Tuning a helical minibinder against a bacterial DUF2442 protein

The starting design is an 85-residue helical minibinder, and it has no reliably predicted way of sitting on its target, a bacterial DUF2442 domain-containing protein. That leaves us without a trustworthy interface to read at the outset.

The target sequence is: MSTSTIDTSFHTASKVSLNDVSLTVDLTDGRTISVPLAWFPRLLHGTPTERQNWRLIAGGTGIHWADLDEDISVENLLSGKSSGESQSSLQKWLALRTSTSPRE

The starting binder sequence is: SRRHLEEARILDRRLERLRRRLREAGEPEEAFREEFLRFVRTMLRLRERARDEAERHADFFAAIERIIRRFARELGLEWVHPLVQ

Folding the sequences together gives this model.
């Protein structure tokens, strides 16, 4: 089964804000969505600088973090979807960061 | 522009990752098909909203069309002209 009962509404982000515990996204229609940062482990494991290096893509339907190679869709946030990355994929990415990135 | 082509490449990679994630979770390809169709509808609506600036976005939507056609062929979906307009 898929959770793909699709909301055909079209939603775009206007602003993204982060702190140590949450990701907050303001939508162009005036709503605000806030979700736990832990829903997206790559963001959780990122430095404050890496978390802030986001940009809107596809007219605001997506958010891309270049330093973390993470993409989040506004539609998935609205649908309550967290990261679908497997634990093994995440651990591989974390290991590569430790071997090639400055320590915090 | 180069930035718009880069955005299309990011979305292409996102679709490939979603497909892999669903497959690893044991989901049938129908689950990815539903998410892909949602992506198609979103891109068509975005194109509609951008029509006054269509030439500025032409490279992006051409790249999106190629992505859509590739996944549609792989899923066995008939690609109909109205989905691209």

All the structures and binding effects here are a model's computed guesses, presumably sensible ones, and none is a measurement. Each variant is made from the current lead, meaning the best design so far, and is compared with it.

The first edit, L46->T in the binder's second helix, appears to impair predicted binding. It trades a hydrophobic side chain that suits a helix for a smaller, polar, beta-branched one. Neither version has a dependable placement on the target, so contacts cannot explain the loss.

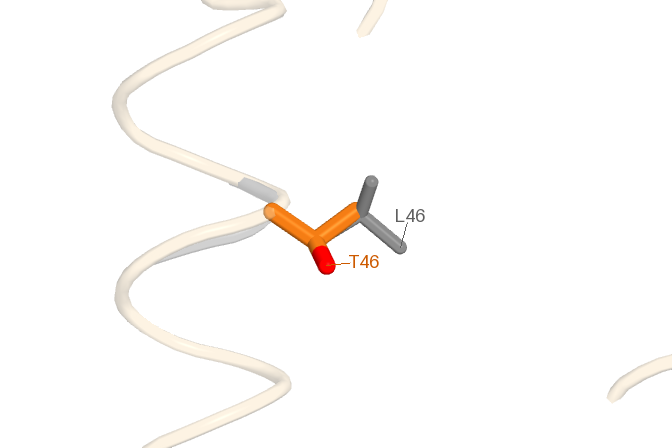
Close-up of L46->T with the old binder laid onto the new pose, the old side chain gray and the new one orange; target residues, blue in these close-ups, are too distant to be drawn here. Each close-up shows one of several predicted models, with close polar atoms joined by dashes; the text counts only contacts that most of the models share.

Under E35->R, also in the second helix, predicted binding is worse. The edit reverses a charge, so any attraction the glutamate has for a positive neighbour would become repulsion. The docking is uncertain before and after, and I can't point to such a neighbour from this pair.

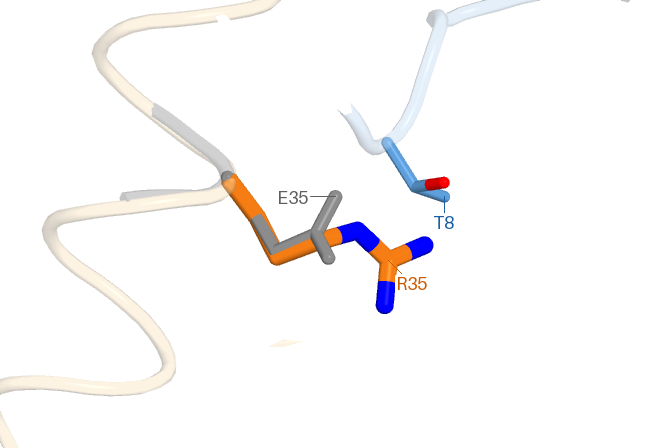
E35->R with target T8, the old binder laid onto the new pose.

If we introduce E34->Y, one position earlier, the model gives us looser binding. A flexible acid becomes a large aromatic ring, which generally needs a surface to lie against. The binder still finds no definite seat, so the cause stays open.

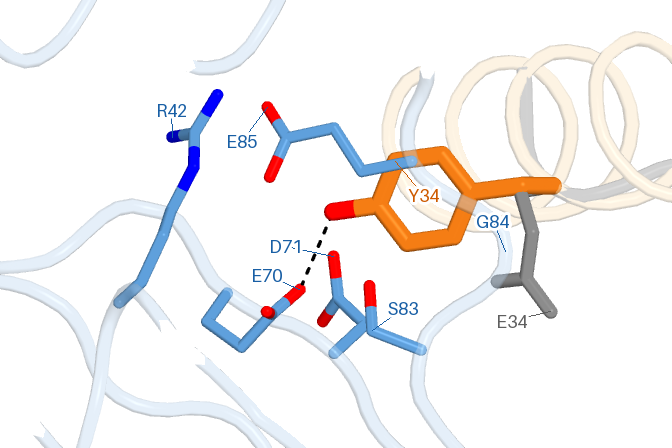
E34->Y with target R42, E70, D71 and S83 to E85, the old binder laid onto the new pose.

For the M43->H variant, the computed result is a loss relative to the current lead. Histidine puts a rigid, polar ring where the second helix has a pliable, oily methionine. That might disturb the binder's own packing, though there are no reliable contacts to judge by.

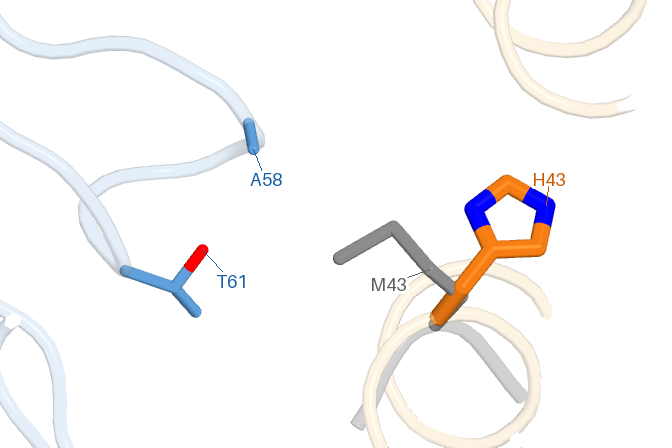
M43->H with target A58 and T61.

L46->I yields a binder that is expected to grip the target less firmly than the current lead. Its placement remains unresolved. Isoleucine keeps leucine's size and hydrophobicity but, like threonine, branches next to the backbone. Since both replacements lose ground, leucine's shape or its preference for helices may be what matters.

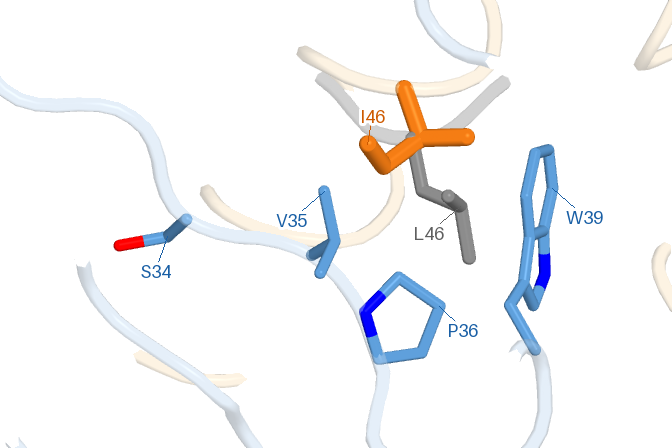
L46->I with target S34, V35, P36 and W39, the old binder laid onto the new pose.

The complex with the binder bearing R13->N is likely looser than with the current lead, according to the model. This first-helix edit removes a positive charge and much of the side chain's reach, and asparagine is a poorer helix former. Neither design docks clearly enough to separate those effects.

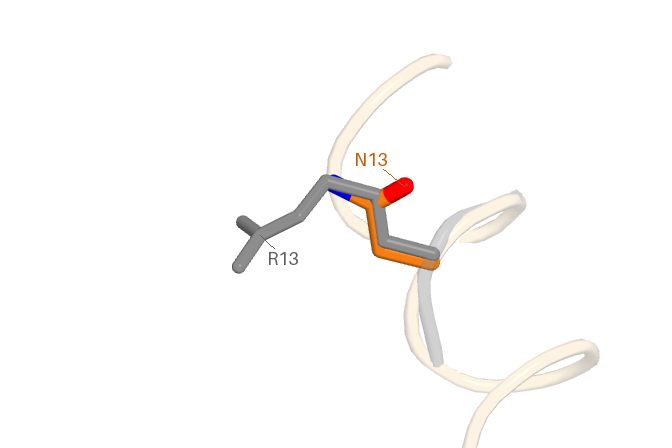
R13->N, the old binder laid onto the new pose, with no target residue near enough to draw.

A31->Q, early in the second helix, appears to weaken modelled binding. Glutamine adds bulk and polarity where alanine takes up very little room. Crowding is conceivable, but with no settled interface it is only a guess.

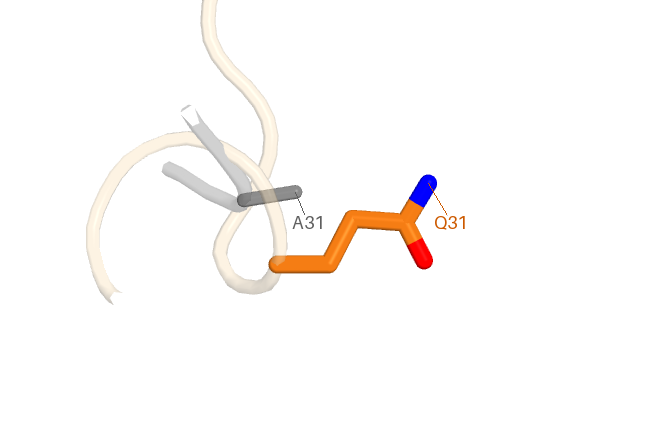
A31->Q, the old binder laid onto the new pose, with no target residue in drawing range.

Under R13->A, computed binding is worse, and the binder's position is still uncertain. Alanine is an excellent helix former, so poor helix propensity cannot account for both this result and the asparagine one. What the two edits share is the loss of arginine's length and charge.

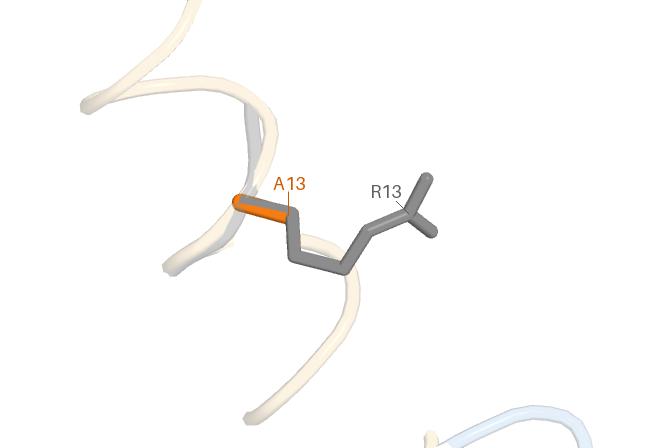
R13->A, the old binder laid onto the new pose, with no target residue close enough to show.

With L11->F in the first helix, what we see is looser predicted binding. The position stays hydrophobic but takes on a larger, flatter side chain. The ring may fit less well than leucine, although neither complex is defined well enough to show a clash.

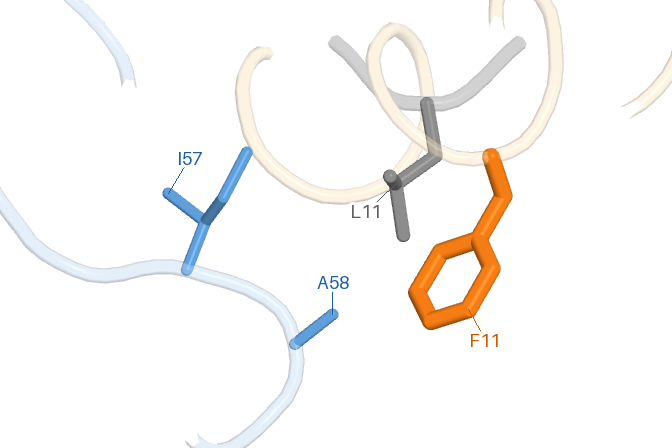
L11->F with target I57 and A58.

When the R14->P variant is examined, the result is a predicted loss against the current lead. Proline lacks the backbone NH that a helix uses for hydrogen bonding, so it plausibly bends or frays the first helix. There is again no firm docking to inspect, and the starting design remains the lead.

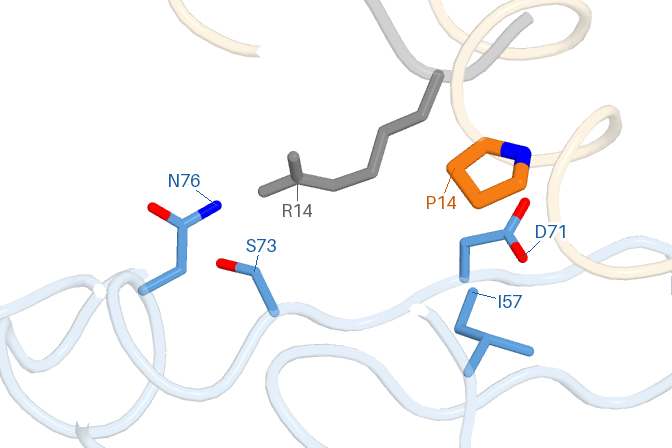
R14->P with target I57, D71, S73 and N76.

E7->D yields a binder that is predicted to grip the target far more firmly than the current lead. The glutamate version has no clear placement, whereas this one settles onto a defined site. Binder D7, in the first helix, forms a salt bridge with target R55 and rests against target I57, both of them strand residues.

The charge is unchanged and the side chain is just one methylene shorter. My inference is that the shorter, less mobile acid meets the arginine at a distance that also lets the helix lie close to the strand. E7->D is carried forward in the new lead.

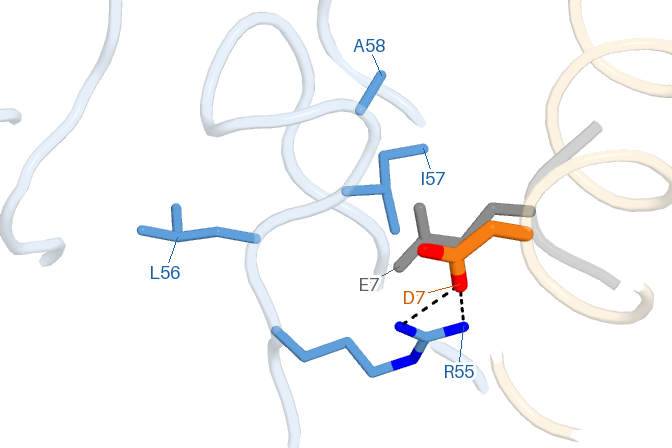
E7->D with target R55, L56, I57 and A58.

The modelled complex with the binder bearing E6->D is likely far looser than with the current lead. Binder E6 only grazes target R55, yet after the edit the whole binder loses its defined placement. So faint a contact does not explain so large a drop. Aspartate is less favorable in helices than glutamate, and a second one beside binder D7 may be too much for an interface that is still fragile. E6 stays.

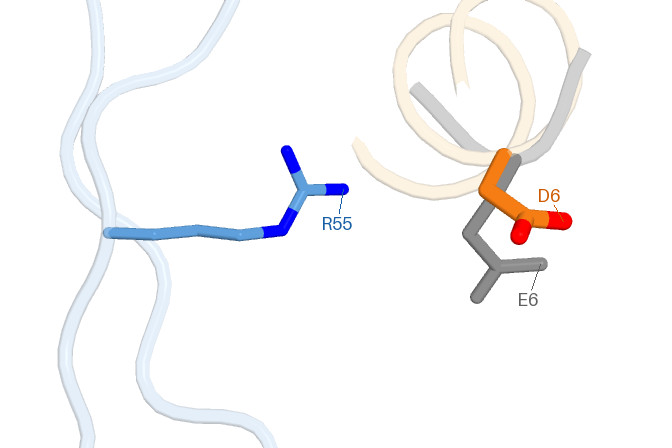
E6->D with target R55, the variant laid onto the earlier design's pose.

R14->Y appears to improve predicted binding by a large margin. The old arginine, midway along the first helix, lies against target D71. Tyrosine keeps that packing and adds a hydrogen bond to target N76, so it links a strand residue and a helix residue of the target. Binder R38, on the second helix, also gains a hydrogen bond to N76.

A stiff ring with a hydroxyl at its tip can pack and hydrogen bond at once, which may help seat both helices together. R14->Y joins E7->D in the current lead.

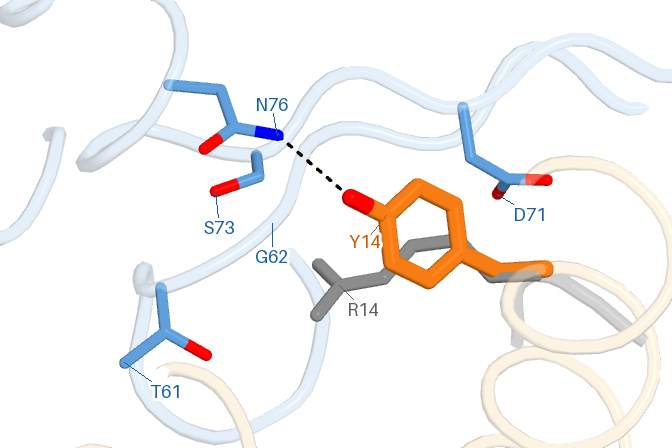
R14->Y with target T61, G62, D71, S73 and N76.

Under E6->D, now made in the lead that carries Y14, predicted binding is essentially unaffected. Glutamate and aspartate both merely brush target R55. The same edit is very costly without Y14, which suggests that the added anchoring around target N76 lets the binder absorb a small disturbance elsewhere. An edit's effect can depend heavily on its background. With nothing gained, the lead keeps E6.

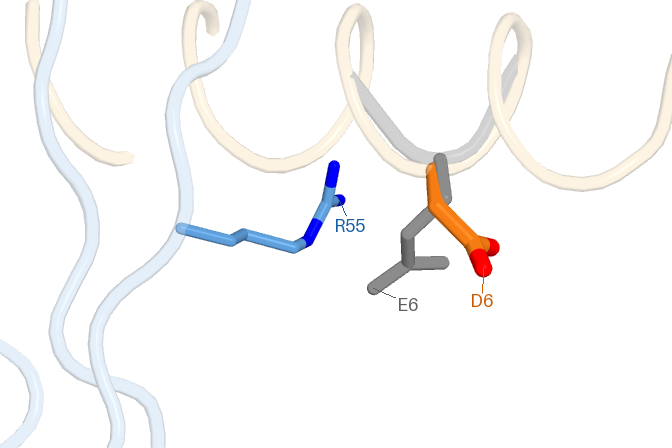
E6->D in the binder carrying Y14, with target R55.

If we introduce R13->D, we can expect looser binding. Binder R13 forms a salt bridge with target D69, while the aspartate makes no lasting contact with the target. Further along the first helix, binder R21 also loses its packing against target G84. Target D69, E70 and D71 form an acidic run, so a short negative side chain is probably a poor match here. Asparagine and alanine remove the same long positive side chain, though their losses come from designs with no clear docking. R13 is retained.

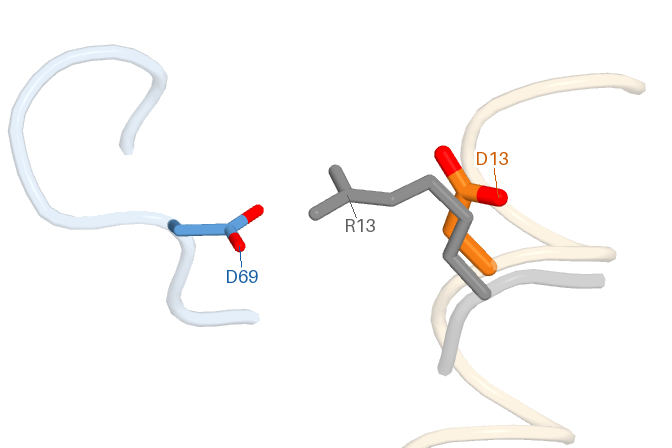
R13->D with target D69.

For the R45->N variant, the predicted result is parity with the current lead. Binder R45, in the second helix, leans on the target's loop residues D7 and F10 and forms a salt bridge with that aspartate. Asparagine keeps only the contact with F10. Meanwhile binder T42 gains a hydrogen bond to target E75 and binder R49 gains one to target T12, while binder R38 loses its bond to target N76. The gains and losses seem to offset each other, and the edit is not kept.

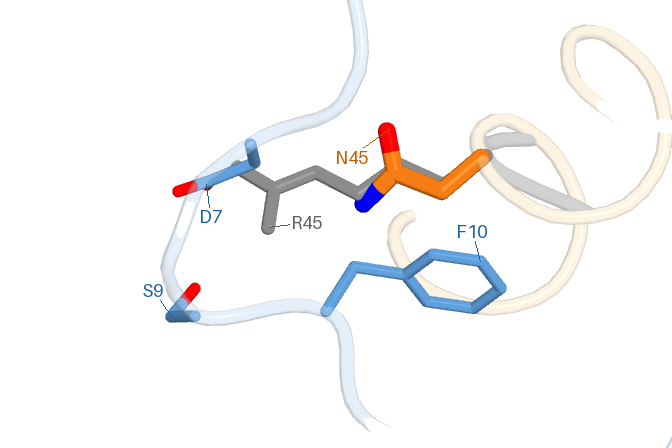
R45->N with target D7, S9 and F10.

L18->R yields a binder that, in the model, holds the target about as firmly as the current lead. The leucine, in the first helix, has no persistent target contact, and arginine reaches out to hydrogen bond with the backbone of target S83. A bond from a flexible side chain to a loop may barely repay the cost of ordering it and displacing water. L18 stays.

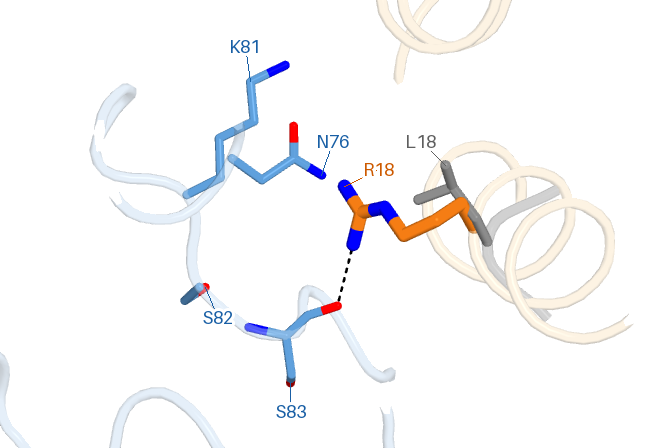
L18->R with target N76, K81, S82 and S83.

The complex formed with the binder bearing L11->N is predicted to be far looser than with the current lead. Binder L11 nestles against target I57, and with asparagine there the binder no longer has a dependable placement. A polar amide is a poor partner for an isoleucine side chain. Phenylalanine also fares worse here, albeit in the starting design, so the position probably needs both hydrophobicity and something like leucine's shape. The edit is dropped.

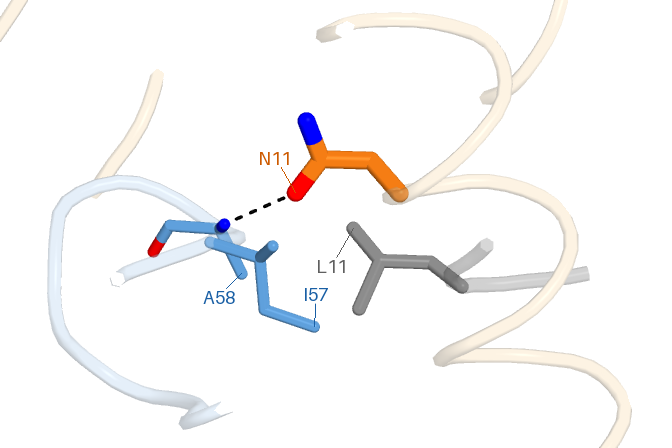
L11->N with target I57 and A58.

D52->G appears to have no real effect on computed binding. The position lies in a binder loop, and neither residue keeps up any contact with the target. Losing a charge and gaining flexibility presumably matter little there, and the lead is unchanged.

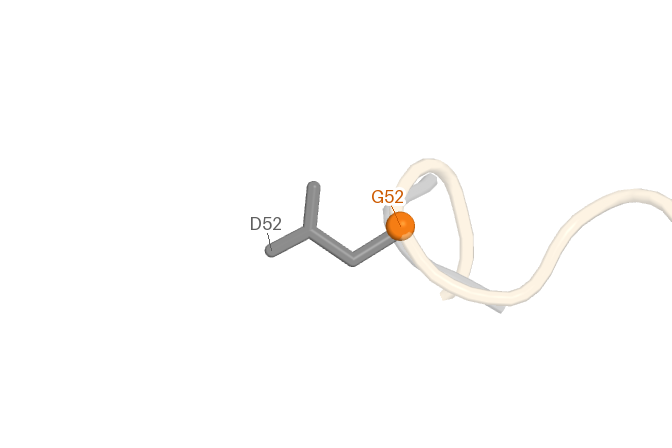
D52->G, with no target residue near enough to draw.

The best design overall carries E7->D and R14->Y. It is predicted to bind far better than the start, and its modelled interface is well defined.

Its sequence is: SRRHLEDARILDRYLERLRRRLREAGEPEEAFREEFLRFVRTMLRLRERARDEAERHADFFAAIERIIRRFARELGLEWVHPLVQ

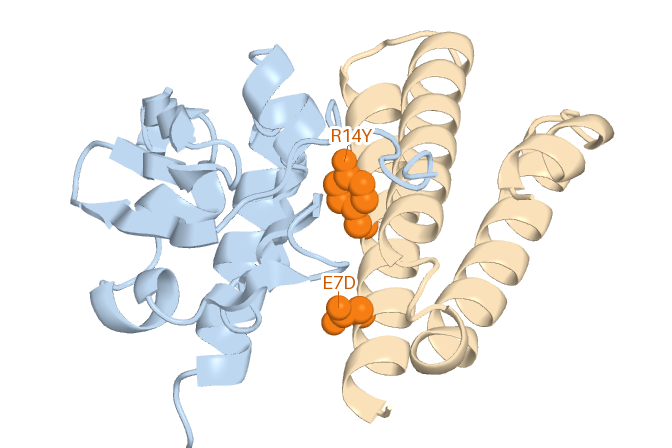
The whole final complex, with the target pale blue, the binder pale orange and the side chains from E7->D and R14->Y as orange spheres.

What the predictions favor for this target is, first, a close fit between the binder's first helix and the strand bearing target R55 and I57. Binder position 7 does best with the short acid, which pairs with R55, touches I57 and hydrogen bonds to the backbone of target A58. Aliphatic side chains sit alongside it, with binder L11 on target I57 and binder I10 on target I57 and H64. At binder position 14, tyrosine is favored, packing against target D71 and bonding to target N76.

The target's acidic patch appears to suit long, positive side chains. Binder R13 pairs with target D69, binder R17 with target D69 and D71, and binder R21 with target E70 and E85, though only R13 is tested by an edit. More positive charge is not automatically helpful, since binder R17, R20 and R21 already lie near target R42, and binder R3 near target R55.

The second helix supplies most of the remaining interface. Binder E35 forms a salt bridge with target K81 and, like binder R38, hydrogen bonds to target N76, while binder L46 covers target F10 and A58. Those contacts argue for an acid at 35 and leucine at 46, in keeping with the early losses there, though they do not prove the cause. Binder positions 18, 45 and 52 tolerate the replacements tried, and position 6 does so only with Y14 present. The predictions advise against a polar or aromatic replacement for binder L11, removing the positive charge at 13, proline at 14, charge reversal at 35 and beta-branched side chains at 46.